The target was an N-acetyltransferase from Pseudomonadota.

Target sequence: MQIAQATSENARAVAEIHVAAWRAAYRSIVPDDYLASLSIERREAKWSECIAAGDPTLLAAKKAGVVQGWLSFGKCRDIGSHKSEAEVWAIYVSPTAWSTGVGHLLWLRAKELMLEKGFKSCSLWVFPQNERAIKFYRSIGFAHDGAAAKNFELGGVLLQEVRFVSQFCY

Starting nanobody, numbered sequentially along the chain: QVQLQESGGGLVQAGGSLRLSCAGSGRTSLIDSMAWFRQAPGKEREFVSSIRFPGGTTVYRDSVKGRFTIARDNAANAVYLQMNSLKPEDTAVYYCAARLFFTPKGYWGQGTQVTVSS

All structures and binding outcomes described here were predicted computationally, not measured.

The first trial gave the starting nanobody aspartate in place of Ile31 and tyrosine in place of Arg99. Predicted affinity fell sharply. The original residues had only grazed target Arg42 and Glu153, respectively, which offered little explanation for the variant's lack of a reliable pose. The starting design remained the incumbent.

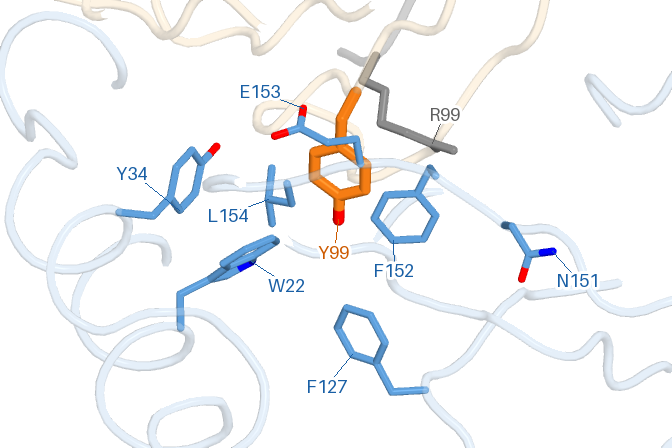
Tyrosine in place of Arg99 near target Tyr34, Phe152 and Glu153, with the old side chain gray, the new one orange and target residues blue. These views use one predicted model apiece and draw its polar contacts as dashes; the description keeps to bonds found in a majority of the models.

Trial 2 combined histidine in place of Arg27, valine in place of Asp32 and tryptophan in place of Lys105. Predicted affinity decreased greatly, and no pose could be trusted. The original residues had formed salt bridges with target Asp55, Arg42 and Asp78/Glu87, respectively, so removing these complementary charges together may have been costly.

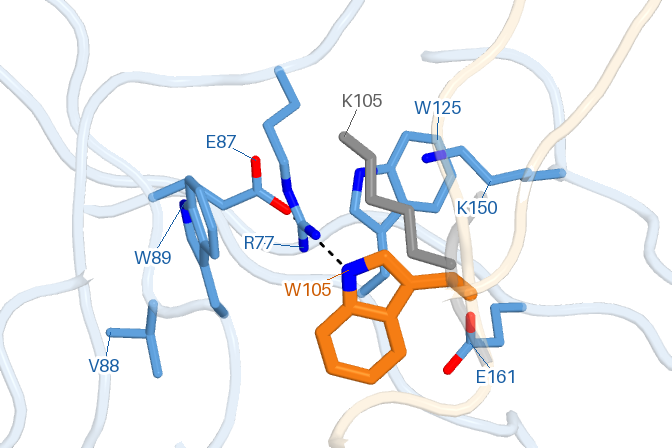
Tryptophan in place of Lys105, with target Arg77, Glu87 and Trp125.

With valine in place of Phe53, aspartate in place of Pro54 and glycine in place of Arg99, predicted affinity fell steeply in trial 3. Asp54 gained a salt bridge to target Arg42, while Val53 and Gly99 made no lasting contact. Binder Phe101 lost target His18 and Cys50 to its neighbor Phe102, suggesting an unfavorable rearrangement of CDR3.

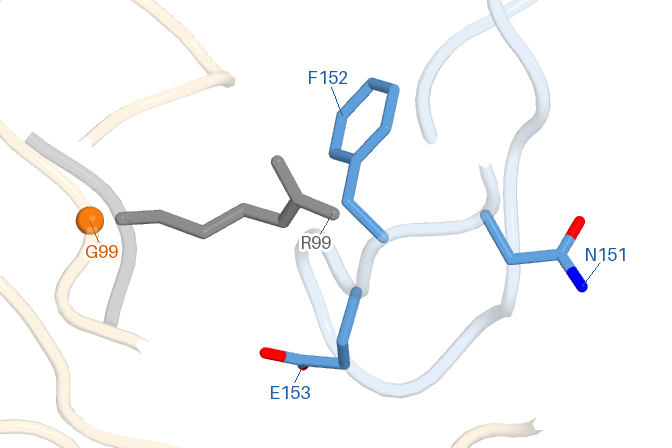
Glycine in place of Arg99, with target Asn151, Phe152 and Glu153.

Trial 4 introduced tyrosine in place of Phe102 and leucine in place of Pro104. Predicted affinity rose. Tyr102 kept the packing against target Trp47 and Trp89 and also reached Pro56. Leu104 met the same largely aromatic pocket as proline, formed by target Trp22, Phe127, Phe152 and Glu161. Between them, binder Thr103 gained a hydrogen bond to target Arg77, so the loop may have fitted more closely. Both replacements were carried forward in the new incumbent.

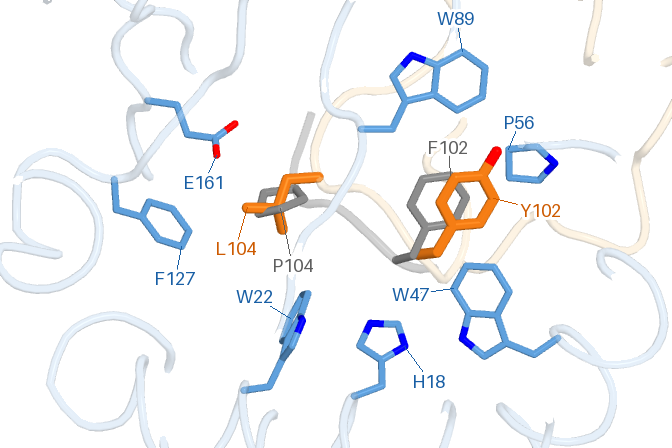
Leucine in place of Pro104 and tyrosine in place of Phe102, with target Trp22, Trp47, Pro56, Trp89 and Phe127.

Asparagine in place of Ser50, tryptophan in place of Phe101 and leucine in place of Tyr102 came together in trial 5. Predicted affinity fell heavily, leaving no dependable pose. Ser50 had hydrogen-bonded to target Glu153, and Phe101 had nestled among target His18, Arg43, Lys46, Trp47 and Cys50. Tryptophan may have crowded that site, or leucine may have covered the target tryptophans less well than a ring.

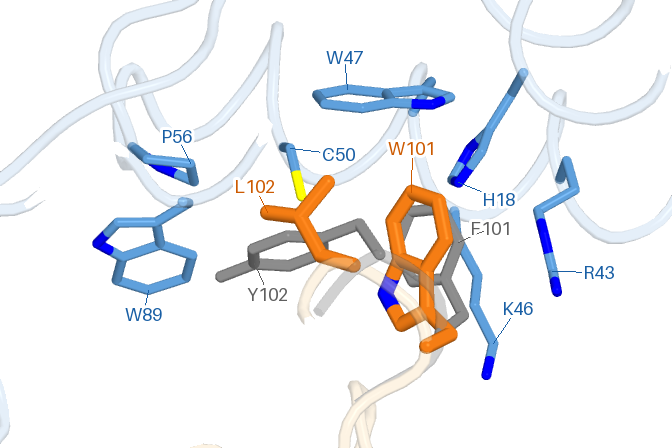
Tryptophan in place of Phe101 and leucine in place of Tyr102, with target His18, Trp47, Cys50 and Trp89.

In trial 6, isoleucine in place of Leu30, tyrosine in place of Thr103 and glutamate in place of Leu104 decreased predicted affinity. Ile30 only brushed target Cys50, and Tyr103 lost threonine's hydrogen bonds to target Arg77 and the Trp89 backbone. Glu104 hydrogen-bonded to target Tyr92 but gave up Phe127 and Phe152 and lay near Glu161, probably an unfavorable meeting of negative charges.

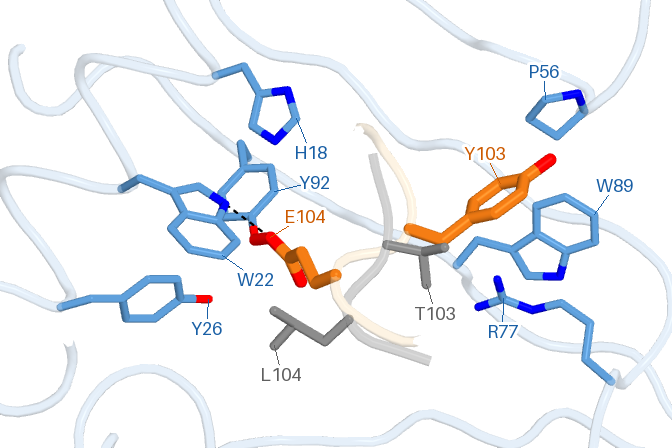
Glutamate in place of Leu104 and tyrosine in place of Thr103, with target Trp22, Arg77, Trp89 and Tyr92.

Trial 7 tested glutamine in place of Arg52, serine in place of Val59 and glutamine in place of Lys105. Predicted affinity was essentially unchanged. Gln52 traded target Tyr34 and Ser37 for a hydrogen bond to Glu153, and Ser59 loosened the contact with target Gly156. Gln105 lost the salt bridge to target Asp78 but hydrogen-bonded to Arg77 and Glu161. Gains and losses apparently balanced, and the incumbent stayed.

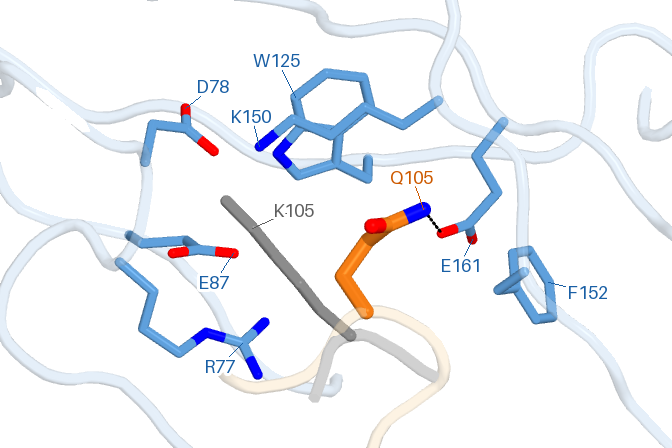
Glutamine in place of Lys105, with target Arg77, Asp78, Trp125 and Glu161.

Phenylalanine in place of Leu30 and asparagine in place of Arg52, in trial 8, produced a large fall in predicted affinity. Phe30 still rested on target Cys50, but the short Asn52 scarcely reached target Tyr34 and lost Ser37. Binder Gln1, Arg27 and Thr-free CDR1 neighbor Ser29 also lost polar links to target Asp55 or Glu49, suggesting a weaker hold on that acidic patch.

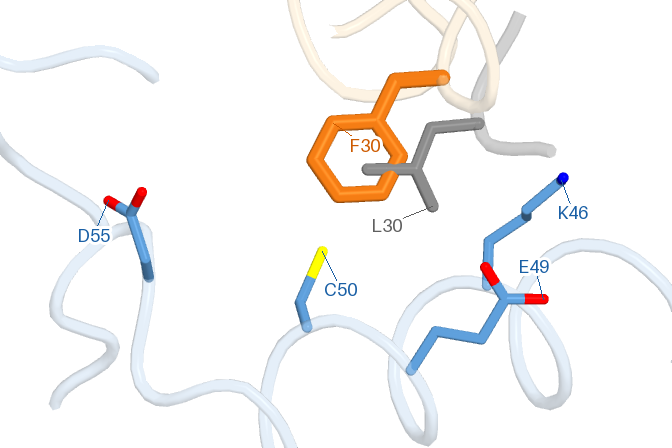
Phenylalanine in place of Leu30, with target Lys46, Glu49, Cys50 and Asp55.

Trial 9 paired phenylalanine in place of Arg99 with proline in place of Leu104. Predicted affinity decreased sharply, and the pose was uncertain. In the incumbent, Arg99 hydrogen-bonded to target Tyr34 and lay against Leu154. Because proline at 104 had been compatible with the starting interface, losing the arginine was the likelier cause.

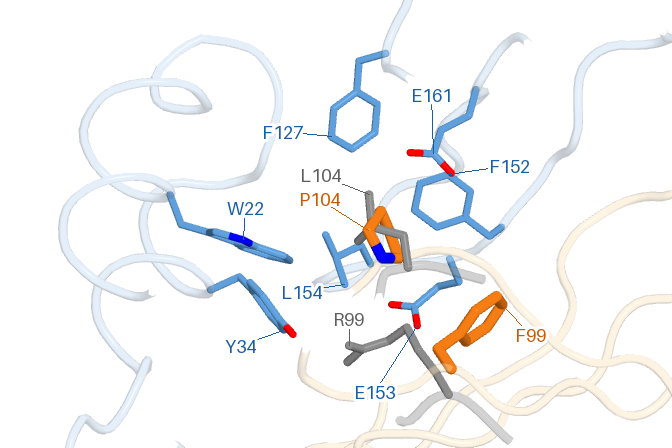
Proline in place of Leu104 and phenylalanine in place of Arg99, with target Trp22, Tyr34, Phe127 and Leu154.

For trial 10, the incumbent received isoleucine in place of Leu30, proline in place of Leu104 and leucine in place of Lys105. Predicted affinity fell. Ile30 again made only marginal contact, and Pro104 lost target Trp22 and Phe127. Leu105 lay against target Trp125 and Lys150 but could not form the salt bridge to Asp78.

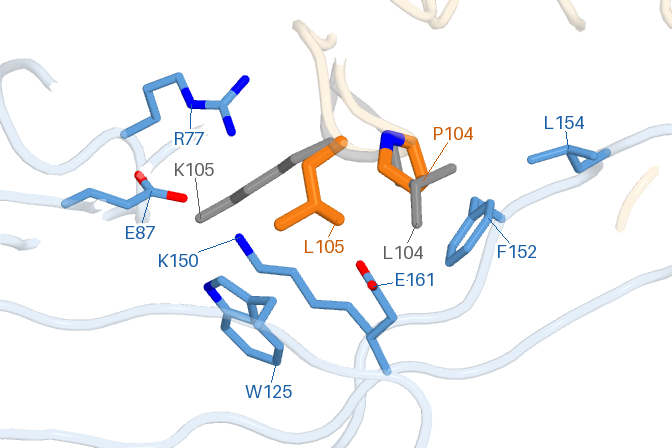
Leucine in place of Lys105 and proline in place of Leu104, with target Arg77, Trp125, Lys150 and Phe152.

Lysine in place of Arg27 and alanine in place of Leu104 greatly decreased predicted affinity in trial 11. Arginine had bridged both target Glu49 and Asp55, whereas lysine held only Asp55. Alanine, probably too small for the pocket, lost target Trp22 and Glu161, and binder Thr103 lost its hydrogen bond to target Arg77.

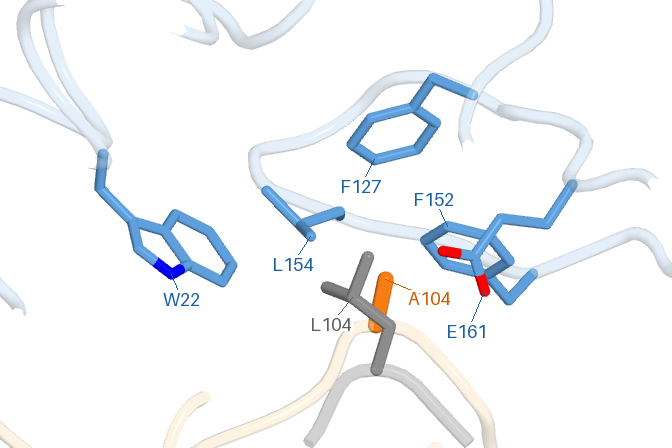
Alanine in place of Leu104, with target Trp22, Phe127, Phe152 and Glu161.

Trial 12 brought phenylalanine in place of Arg99 and serine in place of Phe101. Predicted affinity fell steeply, and no credible pose emerged. Phenylalanine could not reproduce arginine's hydrogen bond to target Tyr34, and serine presumably left the site beside target Trp47 and Cys50 largely empty.

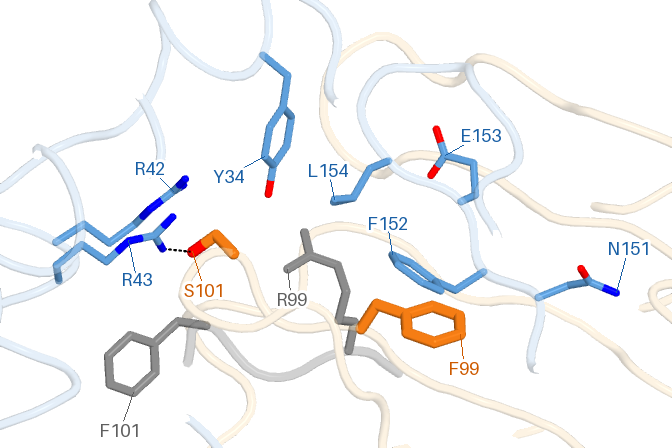
Serine in place of Phe101 and phenylalanine in place of Arg99, with target Tyr34, Arg43 and Leu154.

With glycine in place of Ser50 and isoleucine in place of Val59, trial 13 showed a decrease in predicted affinity. Ile59 touched target Gly156 just as valine had. Glycine, however, lacked serine's hydroxyl for bonding to target Glu153, and binder Arg27 lost its salt bridge to target Glu49. Either loss could have contributed.

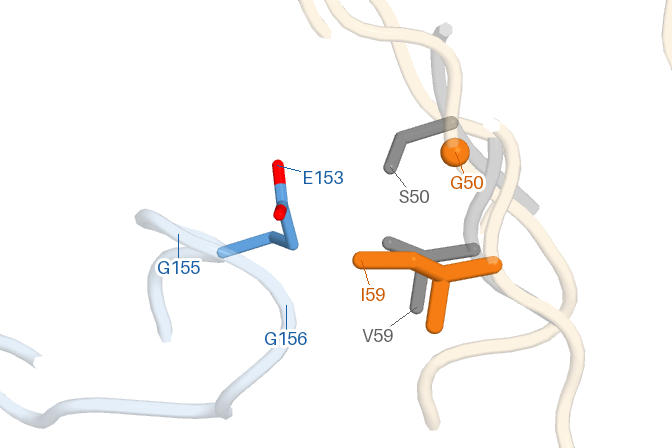
Isoleucine in place of Val59 and glycine in place of Ser50, with target Glu153, Gly155 and Gly156.

Trial 14 comprised tyrosine in place of Arg52, tyrosine in place of Leu104 and arginine in place of Lys105. Predicted affinity fell. Tyr52 kept target Tyr34 but lost the hydrogen bond to Ser37, while Tyr104 retained the pocket contacts and added target Tyr26. Arg105 preserved the salt bridge to target Asp78 but approached Lys150, where repulsion may have offset the extra packing.

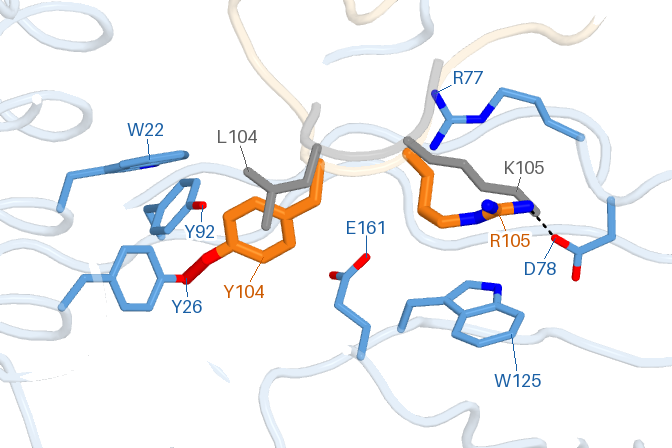
Tyrosine in place of Leu104 and arginine in place of Lys105, with target Trp22, Tyr26, Asp78 and Trp125.

Lysine in place of Arg52, tyrosine in place of Arg99 and valine in place of Leu104 made up trial 15. The decrease in predicted affinity was large. Val104 kept leucine's partners, but Lys52 and Tyr99 lost the hydrogen bonds to target Ser37 and Tyr34, respectively. The bond from binder Thr103 to target Arg77 also disappeared, so packing alone seemed insufficient.

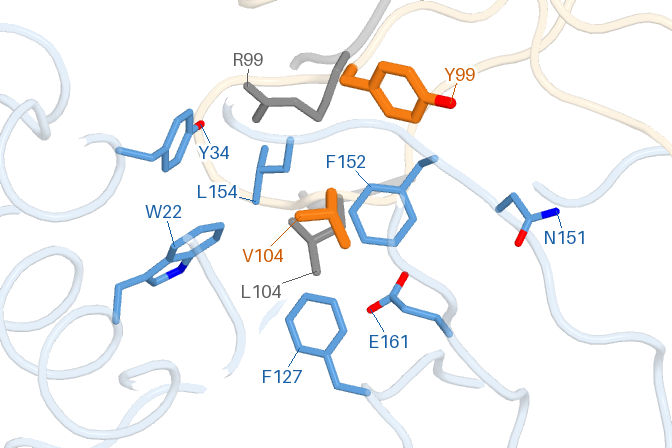
Valine in place of Leu104 and tyrosine in place of Arg99, with target Trp22, Tyr34, Phe127 and Phe152.

In trial 16, lysine in place of Tyr102 and arginine in place of Leu104 decreased predicted affinity. The nanobody adopted a different pose, with both new residues contacting target Lys83 and Arg104 also reaching target Lys117 and Gly118. The aromatic surfaces they had left were probably poor hosts for these charged side chains.

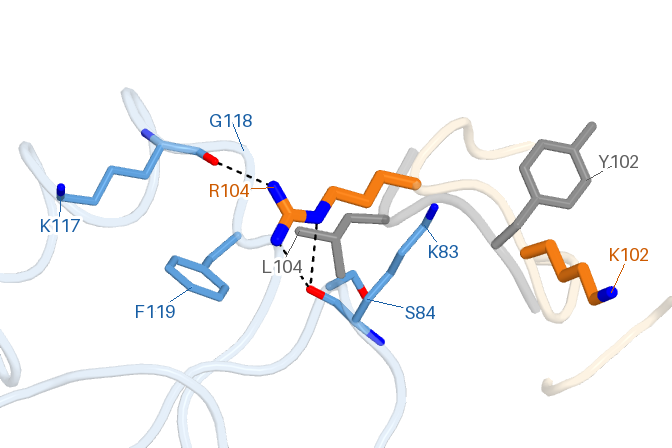
Arginine in place of Leu104 and lysine in place of Tyr102, with the old binder laid onto the new pose near target Lys83, Ser84 and Lys117.

Trial 17 used aspartate in place of Phe53, tyrosine in place of Pro54 and asparagine in place of Val59. Predicted affinity held about level. Asp53 formed a salt bridge with target Lys46, where phenylalanine had made no lasting contact. Tyr54 and Asn59 kept their predecessors' contacts with target Arg42 and Gly156. These CDR2 positions appeared tolerant, and the incumbent was retained.

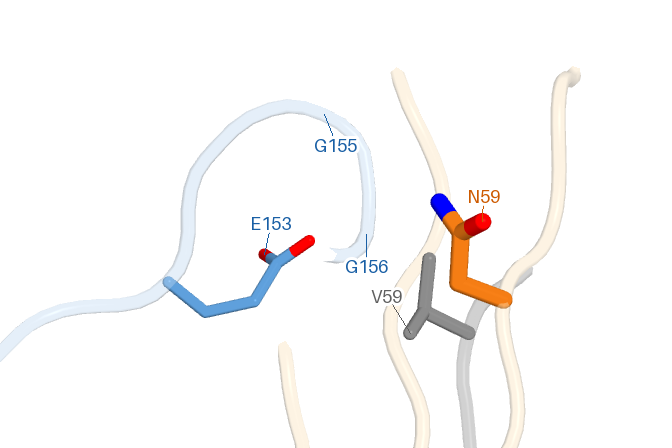
Asparagine in place of Val59, with target Glu153, Gly155 and Gly156.

Threonine in place of Ser29, arginine in place of Leu100 and glycine in place of Lys105 were combined in trial 18. Predicted affinity rose sharply. Thr29 kept the hydrogen bond to target Glu49, and Arg100 formed a salt bridge with target Asp55, where leucine had lacked a steady partner. Gly105 gave up the salt bridge to target Asp78 but bonded to Glu161 through its backbone. The pose shifted, drawing binder Arg27 against target Ala53 and Asp55, while binder Ser50 lost its bond to target Glu153 and binder Arg52 left target Tyr34. The added charge and smaller residue 105 may have permitted a closer fit, though neither was tested alone. This variant became the incumbent.

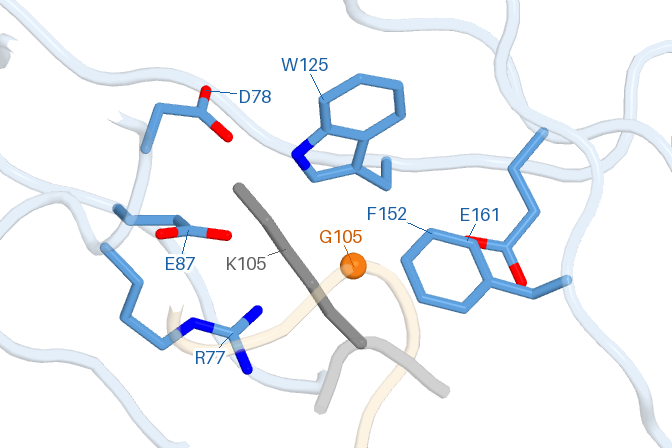
Glycine in place of Lys105, with target Arg77, Asp78, Trp125 and Glu161.

That design was the best overall, carrying Thr29, Arg100, Tyr102, Leu104 and Gly105. Its interface was modelled with confidence, and its predicted affinity was far above that of the starting nanobody.

Final sequence: QVQLQESGGGLVQAGGSLRLSCAGSGRTTLIDSMAWFRQAPGKEREFVSSIRFPGGTTVYRDSVKGRFTIARDNAANAVYLQMNSLKPEDTAVYYCAARRFYTLGGYWGQGTQVTVSS

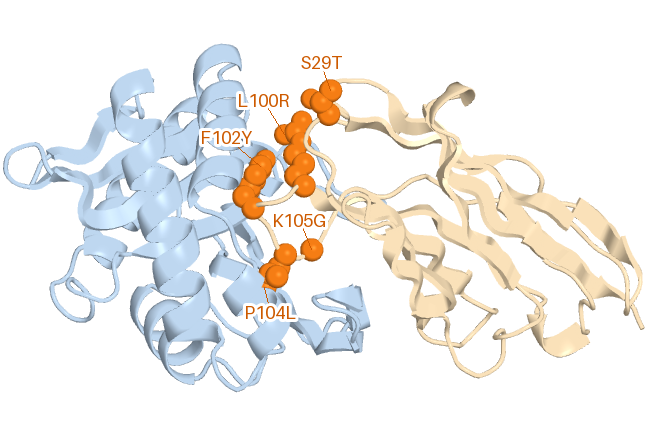
The final complex, with the target pale blue, the binder pale orange and side chains that differ from the start as orange spheres.

Overall, the predictions favored a hydrophobic CDR3 core surrounded by polar contacts, although combined replacements left individual contributions uncertain. The core wanted phenylalanine at 101 against target His18, Trp47 and Cys50, an aromatic ring at 102 against target Trp47 and Trp89, and leucine at 104, which finally lay against target Trp125, Val126 and Phe127. Threonine at 103 supplied hydrogen bonds to target Arg77 and Trp89, and glycine suited 105.

Around this core, the predictions favored arginines facing target carboxylates: Arg27 toward Glu49 and Asp55, Arg100 toward Asp55, Arg52 toward Glu153 and Arg99 toward Glu161. A small hydroxyl residue at 29 and leucine at 30 suited the target helix bearing Glu49 and Cys50. Framework residues added packing in the final pose, notably Phe37 and Trp108 against target Phe152. Changes to avoid, judging from the variants that contained them, were replacing Arg99, Phe101 or Leu30, putting a charge at 102 or 104, and shrinking Leu104.